Researcher: The target is a plasmid stabilization protein from Flavobacterium, or possibly one domain of it. The site spans a helical face and neighbouring strands.

Target sequence: MKTVWTRFAVENLKNIYIYFLEIAGPAVASKIRNGIVAESKKISKQPLSGQIQESLLSLRQEHRYIIKGHYKVIYRIINEEVVITDVFDTRQHPSKMNDDNRKL

Starting minibinder sequence: DEDEEEREARNPDSIFTAVLDKFLDAMEKYDDGVGLDAVEEALEAILDKYKADIKKKKDKKVKAILLKNLQVLYELFMEMFEALKKYKKKKK

Computed backbone of the complex, before any changes:
């Protein structure tokens, strides 16, 4: 199954890279970016293995997610493609960490 | 037909996914010791190559969507590259 990134997801990936570039340098920033991208490619092999993002069910869109270390990757399956819709740092956005932060 | 080509443009998976991987590979060359000018040249060459590939397509509407998506992706990677350049200048 092919993987596609939305503009929003790529912008978030960029922002993660730039943030860690400033606080930890290029080696750390590259490792984080590349790790997120590597995890996103694994979704294409087992696209139904991600957990359902229940906080987004109100949009009548089945979003799923995976977690890599401190990063959450949110995706949908649309027209037999994996669409990466969001990526974020769970430490900087704890309200987005779980399926619904209000459940914590 | 137009609907099918429009669907392909809305899901430019083969172009956008492939281009994302190529831009990532170019950025990773910096980690391997390639100079910043060579990384910038690689990013520009990727843009030019995929622009040429997209321009070969028949549907004018599909070409416009794919060219727009390619340009947006290139600009996002250039933001990362420019941040890397600024980081290197601050360290000097």
């Amino acid at each position: 199954m092919k993987t596609v990134w939305t503009r929003f997801a790529v912008e978030n990936l960029k922002n993660i890279y730039i943030y860690f570039l400033e606080i930890a340098g290029p080696a750390v920033a590259s490792k984080i970016r590349n790790g997120i991208v590597a995890e996103s490619k694994k979704i294409s092999k087992q696209p139904l293995s991600g957990q359902i993002q229940e906080s987004l069910l109100s949009l009548r869109q089945e979003h799923r997610y995976i977690i890599k270390g401190h990063y959450k990757v949110i995706y949908r399956i649309i027209n037999e493609e994996v669409v990466i819709t969001d990526v974020f740092d769970t430490r900087q956005h704890p309200s987005k960490m779980n399926d619904d932060n209000r459940k914590l | 037909d137009e609907d099918e080509e429009e669907r392909e443009a809305r899901n430019p998976d083969s172009i956008f996914t492939a281009v994302l991987d190529k831009f990532l590979d170019a950025m990773e060359k910096y980690d391997d010791g390639v100079g910043l000018d060579a990384v910038e040249e690689a990013l520009e060459a990727i843009l030019d190559k995929y622009k040429a590939d997209i321009k070969k397509k028949k549907d004018k509407k599909v070409k416009a969507i794919l060219l727009k998506n390619l340009q947006v992706l290139y600009e996002l990677f250039m933001e990362m590259f420019e941040a890397l350049k600024k980081y290197k200048k601050k360290k000097k």

Modeller: All structures and outcomes here are computed, not measured, with each change judged from a model's assessment of the predicted interface. Each design modifies the reference, meaning the best binder so far. Substitutions come in groups, so their individual roles are inferences.

Researcher: What happens with leucine 76, glutamate 79 and methionine 80 all changed to tryptophan?

Modeller: Predicted affinity falls sharply. These positions on the binder's fourth helix surround target Lys14, and Trp79 gives up the salt bridge to it. Trp80 hydrogen-bonds to target Tyr17, but the binder shifts and its second helix loses polar contacts, suggesting too much bulk.

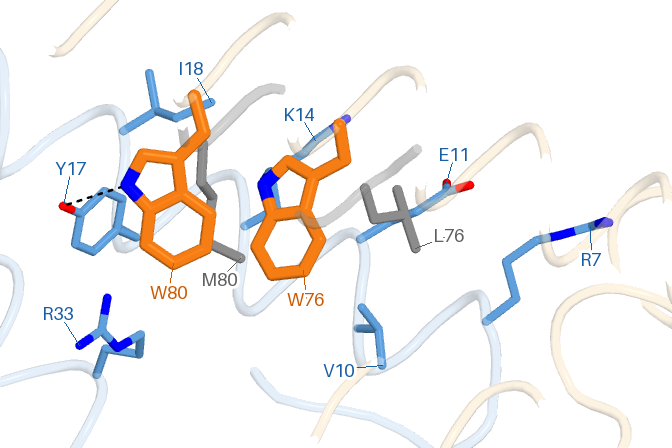
Leucine 76 and methionine 80 to tryptophan near target Lys14 and Tyr17, with old side chains gray, new ones orange and target residues blue. In every panel, a dashed line is a polar contact in that particular model; the text counts only contacts that most of the models share.

Researcher: Aspartate 21 to tyrosine, tyrosine 87 to tryptophan and lysine 90 to arginine?

Modeller: Predicted binding is improved, and this becomes the reference. On the second helix, Tyr21 trades a salt bridge with target Lys41 for packing against Val37 and Lys41. Trp87 still covers target Leu21, Gly25 and Pro26, and Arg90 keeps the bridge to target Glu22. The new rings may bury more nonpolar surface.

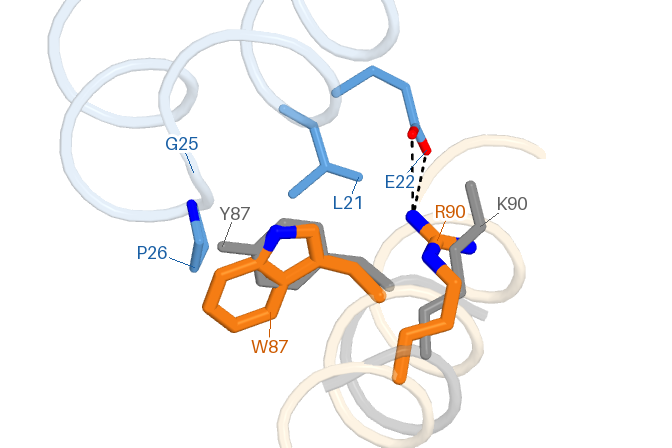
Tyrosine 87 to tryptophan and lysine 90 to arginine, beside target Leu21, Glu22 and Pro26.

Researcher: Threonine 17 to tyrosine, alanine 83 to phenylalanine and leucine 84 to isoleucine?

Modeller: This is computed to be strongly unfavorable. Tyr17 loses threonine's hydrogen bond to the backbone of target Trp5, where a short polar side chain probably fits better. Phe83 stays against target Ile18, while Ile84 leaves target Leu21 and Pro26 for Tyr17.

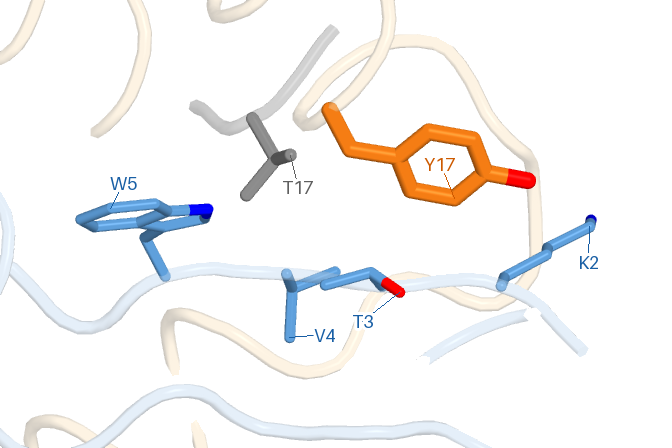
Threonine 17 to tyrosine, beside target Thr3, Val4 and Trp5.

Researcher: How about leucine 24 to phenylalanine, tyrosine 30 to proline and alanine 83 to glutamate?

Modeller: Predicted affinity falls. Phe24 additionally reaches target Leu13, but Pro30 loses hold of target Pro26, and binder Asp31 loses its hydrogen bond to target Ser30. Proline may distort this part of the helix.

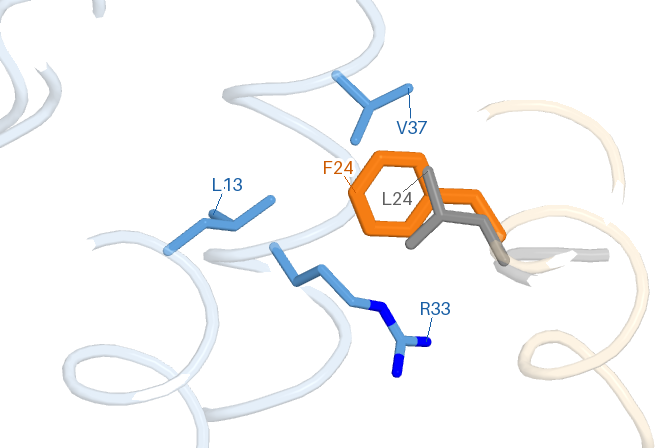
Leucine 24 to phenylalanine, among target Leu13, Arg33 and Val37.

Researcher: Aspartate 13 to leucine, tyrosine 30 to phenylalanine and alanine 83 to glycine?

Modeller: Predicted affinity rises, and all three carry forward into the reference. Asp13 lay against target Trp5 and Thr6; Leu13 meets Val4 and Thr6, and binder Phe16 gains contact with Trp5. A nonpolar side chain plausibly suits this strand. Phe30 keeps target Pro26, while Gly83 gives up target Ile18 and binder Arg90 loses its salt bridge.

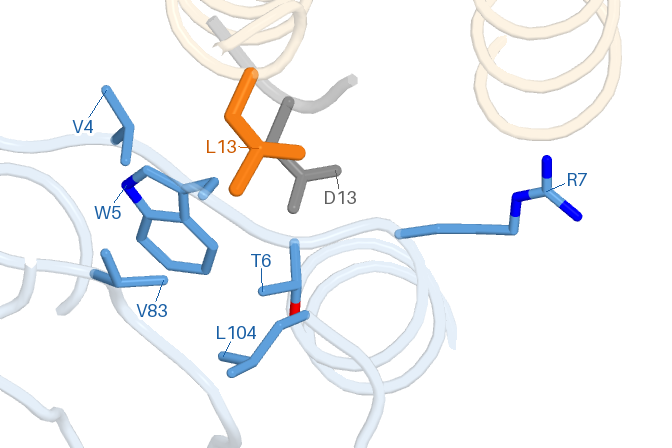
Aspartate 13 to leucine, beside target Val4, Trp5 and Thr6.

Researcher: Alanine 9 to glutamate, glutamate 28 to aspartate and isoleucine 65 to phenylalanine?

Modeller: Predicted binding is essentially unchanged, so the reference stays. Glu28 rested against target Asn34; Asp28 hydrogen-bonds to it and pairs with target Arg33, perhaps only repaying the cost of shedding water. The other two positions make no lasting target contact.

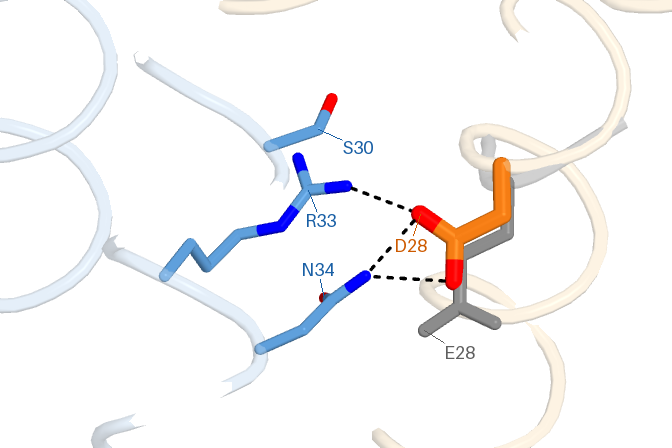
Glutamate 28 to aspartate, near target Arg33 and Asn34.

Researcher: What about leucine 13 to isoleucine, leucine 20 to histidine and glutamate 79 to glutamine?

Modeller: That design is much less likely to bind, by the model. His20 puts a polar ring against target Trp5 and Val10, and binder Phe16 loses both, suggesting a disturbed hydrophobic cluster. Ile13 loses target Val4, and Gln79 replaces the salt bridge to target Lys14 with a hydrogen bond.

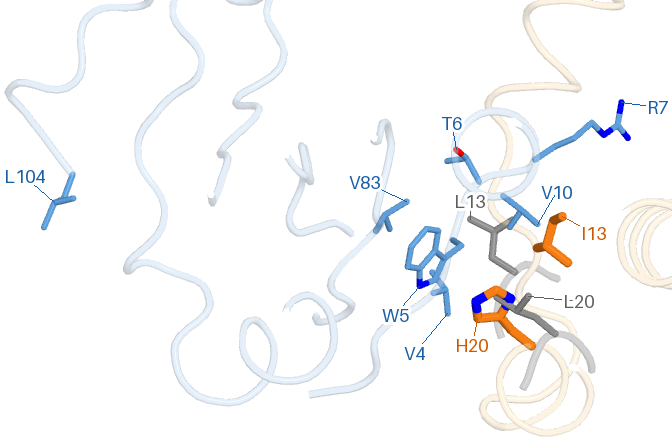
Leucine 13 to isoleucine and leucine 20 to histidine, near target Val4, Trp5 and Val10.

Researcher: Glutamates 28 and 44 to aspartate, with leucine 76 to isoleucine?

Modeller: Predicted affinity holds about level, and none is kept. Ile76 touches target Val10, Glu11 and Lys14 as leucine did, consistent with their similar size. Asp28 again pairs with target Arg33, and position 44 stays out of the interface.

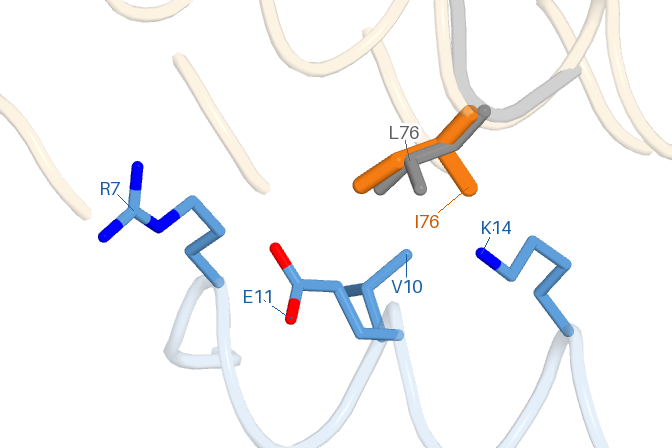
Leucine 76 to isoleucine, beside target Val10, Glu11 and Lys14.

Researcher: Leucine 20 to isoleucine, leucine 76 to valine and methionine 80 to phenylalanine?

Modeller: These are predicted to impair binding severely. The model cannot place the binder reliably, so there are no new contacts to interpret. The original side chains meet target Trp5, Val10, Lys14 and Tyr17, where shape may matter as much as hydrophobicity.

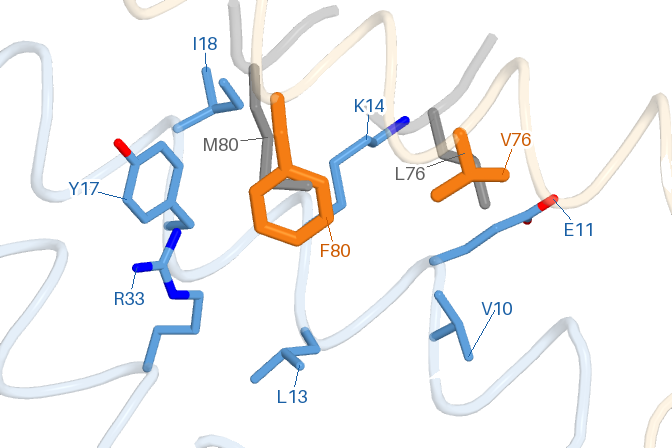
Methionine 80 to phenylalanine and leucine 76 to valine, with target Val10, Lys14 and Tyr17.

Researcher: Aspartate 31 to threonine, with leucine 76 and methionine 80 to tyrosine?

Modeller: Predicted binding is reduced, despite new polar contacts elsewhere. Thr31 loses the hydrogen bond to target Ser30. Tyr76 keeps leucine's partners, but Tyr80 loses target Ile18, perhaps because a rigid ring follows this surface less well than flexible methionine.

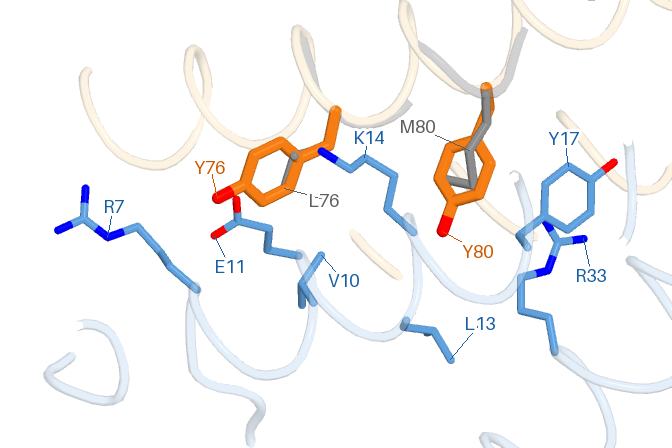
Methionine 80 and leucine 76 to tyrosine, near target Val10, Lys14 and Tyr17.

Researcher: How do valine 72 to glutamate, glutamate 79 to aspartate and glycine 83 to tyrosine fare?

Modeller: They are computed to be roughly neutral, leaving the reference in place. Asp79 preserves the salt bridge to target Lys14, Glu72 adds one to target Arg7, and Tyr83 reaches target Ile18 and Glu22. The contacts do not explain why these additions bring no gain.

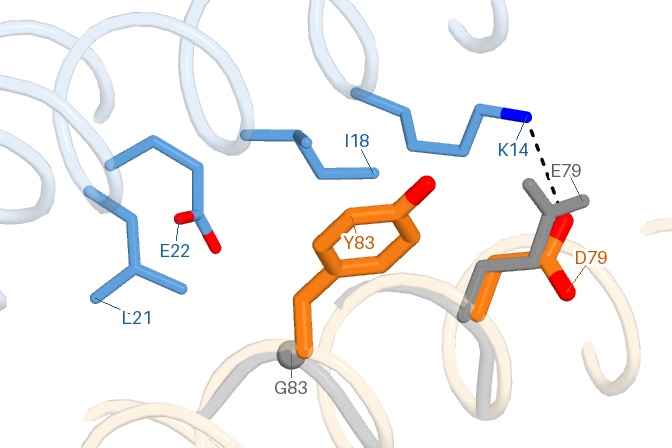
Glutamate 79 to aspartate and glycine 83 to tyrosine, near target Lys14, Ile18 and Glu22.

Researcher: Leucine 20 to isoleucine, glutamate 28 to aspartate and aspartate 37 to glutamate?

Modeller: Predicted affinity falls. Ile20 loses target Val10, and binder Phe16 loses target Trp5, Arg7 and Val10. Since Asp28 appears in neutral designs and position 37 makes no lasting contact, isoleucine's branching near the backbone is the likeliest cause.

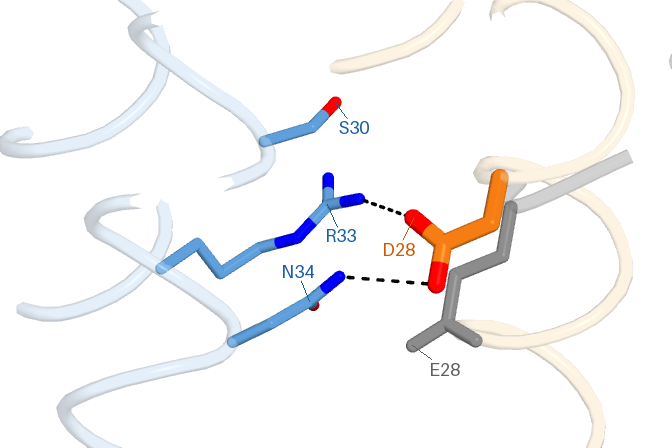
Glutamate 28 to aspartate, beside target Ser30, Arg33 and Asn34.

Researcher: Asparagine 11 to aspartate, leucine 13 to tyrosine and phenylalanine 30 to valine?

Modeller: This combination is computed to be unfavorable. Asp11, in a binder loop, brings negative charge close to target Glu81, which probably repels it. Val30 seems too short to reach target Pro26. Tyr13 does add contact with target Val83.

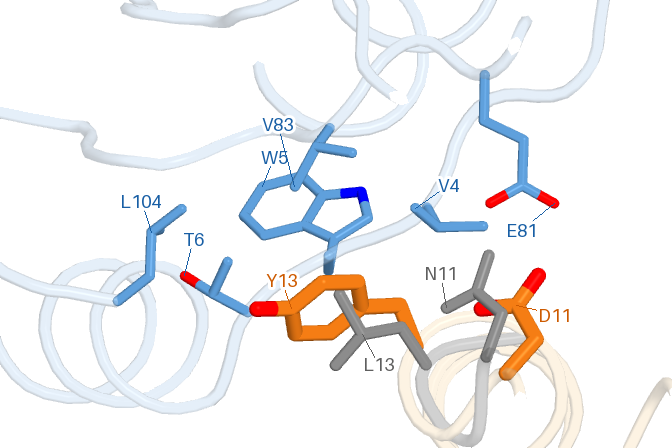
Leucine 13 to tyrosine and asparagine 11 to aspartate, near target Val4, Glu81 and Val83.

Researcher: Valine 72 to glutamate, leucine 73 to alanine and leucine 84 to phenylalanine?

Modeller: Predicted binding is greatly reduced. Glu72 only grazes target Arg7 here, Ala73 loses a marginal contact with target Val10, and Phe84 stays on target Pro26. Binder Phe16 and Leu20 lose target Trp5 and Val10 respectively, so changes in the fourth helix may unsettle the second.

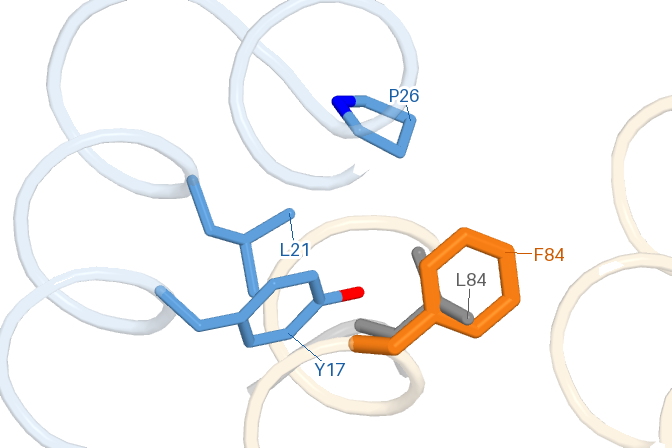
Leucine 84 to phenylalanine, near target Tyr17, Leu21 and Pro26.

Researcher: What of arginine 7 to lysine, methionine 27 to alanine and tryptophan 87 to phenylalanine?

Modeller: The design is about as likely to bind, by the model, and the reference stands. Phe87 covers target Leu21, Gly25 and Pro26 as tryptophan did, so a smaller ring appears sufficient, although binder Phe30 loses Pro26. The other two positions had little or no contact to lose.

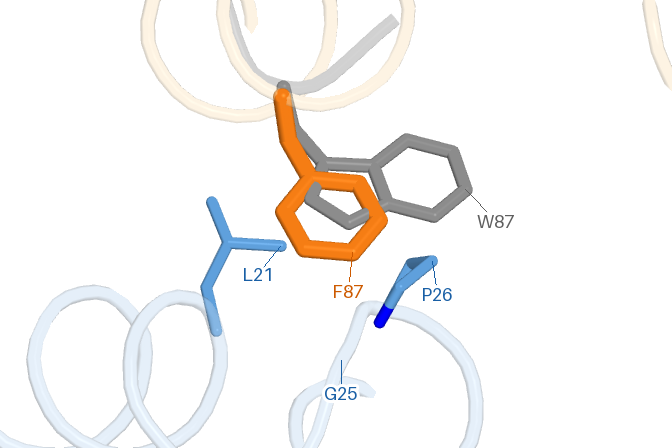
Tryptophan 87 to phenylalanine, beside target Leu21, Gly25 and Pro26.

Researcher: Phenylalanine 16 to methionine, glutamate 79 to glutamine and leucine 84 to glutamate?

Modeller: They are predicted to impair binding. Met16 keeps target Thr6 and Arg7 but loses Trp5 and Val10, and Gln79 cannot form a salt bridge with target Lys14. A new hydrogen bond from Glu84 to target Tyr17 apparently does not compensate.

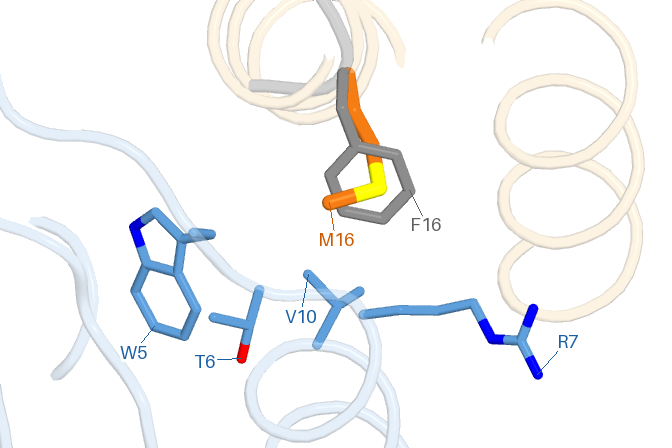
Phenylalanine 16 to methionine, among target Trp5, Thr6, Arg7 and Val10.

Researcher: Phenylalanine 16 to leucine, leucine 20 to aspartate and phenylalanine 30 to lysine?

Modeller: Predicted affinity falls steeply. Leu16 retains only target Trp5, which Asp20 hardly reaches, and a charge in this hydrophobic patch is probably costly. Lys30 loses target Pro26, and binder Thr17 loses its hydrogen bond to the target strand.

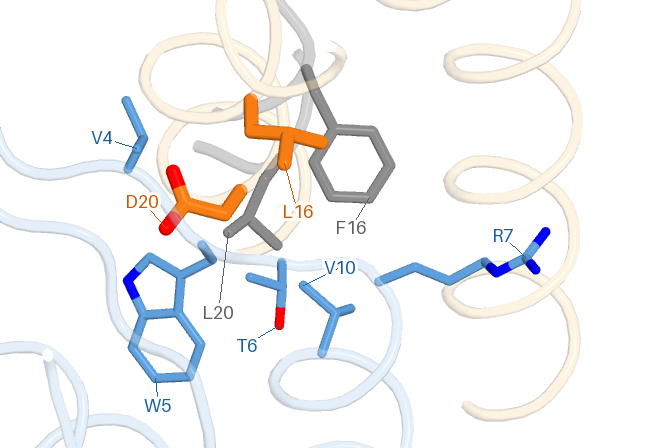
Phenylalanine 16 to leucine and leucine 20 to aspartate, near target Trp5 and Val10.

Researcher: Phenylalanine 16 to glutamine, leucine 73 to arginine and tryptophan 87 to tyrosine?

Modeller: Predicted binding is reduced. Polar Gln16 holds none of the ring's contacts around target Trp5 and Val10, the probable cause. Arg73 gains a hydrogen bond to the backbone of target Trp5, and Tyr87 keeps tryptophan's partners.

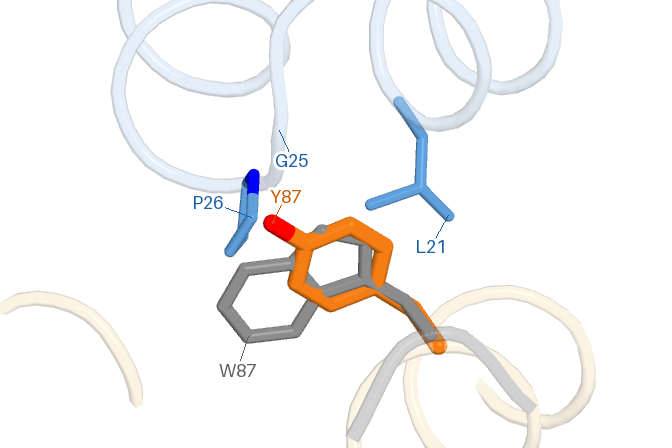
Tryptophan 87 to tyrosine, beside target Leu21, Gly25 and Pro26.

Researcher: Which design comes out best overall?

Modeller: The predictions favor the one combining aspartate 21 to tyrosine, tyrosine 87 to tryptophan and lysine 90 to arginine with aspartate 13 to leucine, tyrosine 30 to phenylalanine and alanine 83 to glycine. Its interface is modelled with confidence.

Its sequence is: DEDEEEREARNPLSIFTAVLYKFLDAMEKFDDGVGLDAVEEALEAILDKYKADIKKKKDKKVKAILLKNLQVLYELFMEMFEGLKKWKKRKK

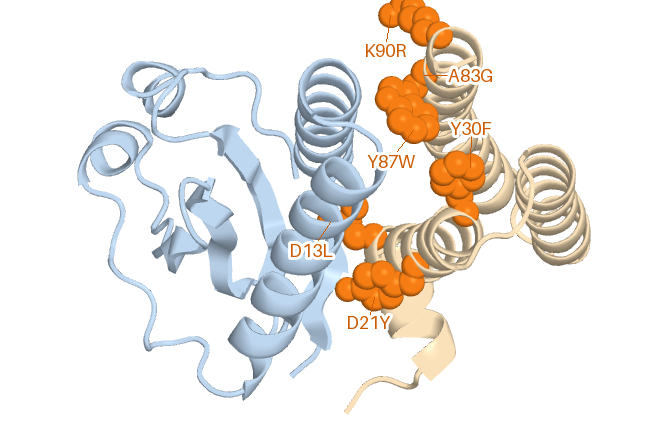
The whole final complex, with the target pale blue, the binder pale orange and side chains that differ from the start as orange spheres.

Researcher: So what does this target want from a binder?

Modeller: On the binder's second helix, the predictions favor hydrophobic Leu13, Phe16 and Leu20 over target Val4, Trp5 and Val10, with small, polar Thr17 bonding to the strand's backbone. Farther along, they favor Tyr21 against target Lys41, Leu24 against target Val37, an aromatic ring at 30 against target Pro26, and Asp31 bonding to target Ser30.

On the fourth helix, they favor leucine or isoleucine at 76, an acid at 79 and flexible methionine at 80 around target Lys14, then Leu84 and an aromatic ring at 87 near target Pro26.

They disfavor designs that replace Phe16, put polar residues or isoleucine at 20, crowd 76 and 80 with rings, or bring an acid near target Glu81. Designs adding salt bridges to target Arg7 or Arg33 show no predicted gain, which suggests that a close hydrophobic fit matters more.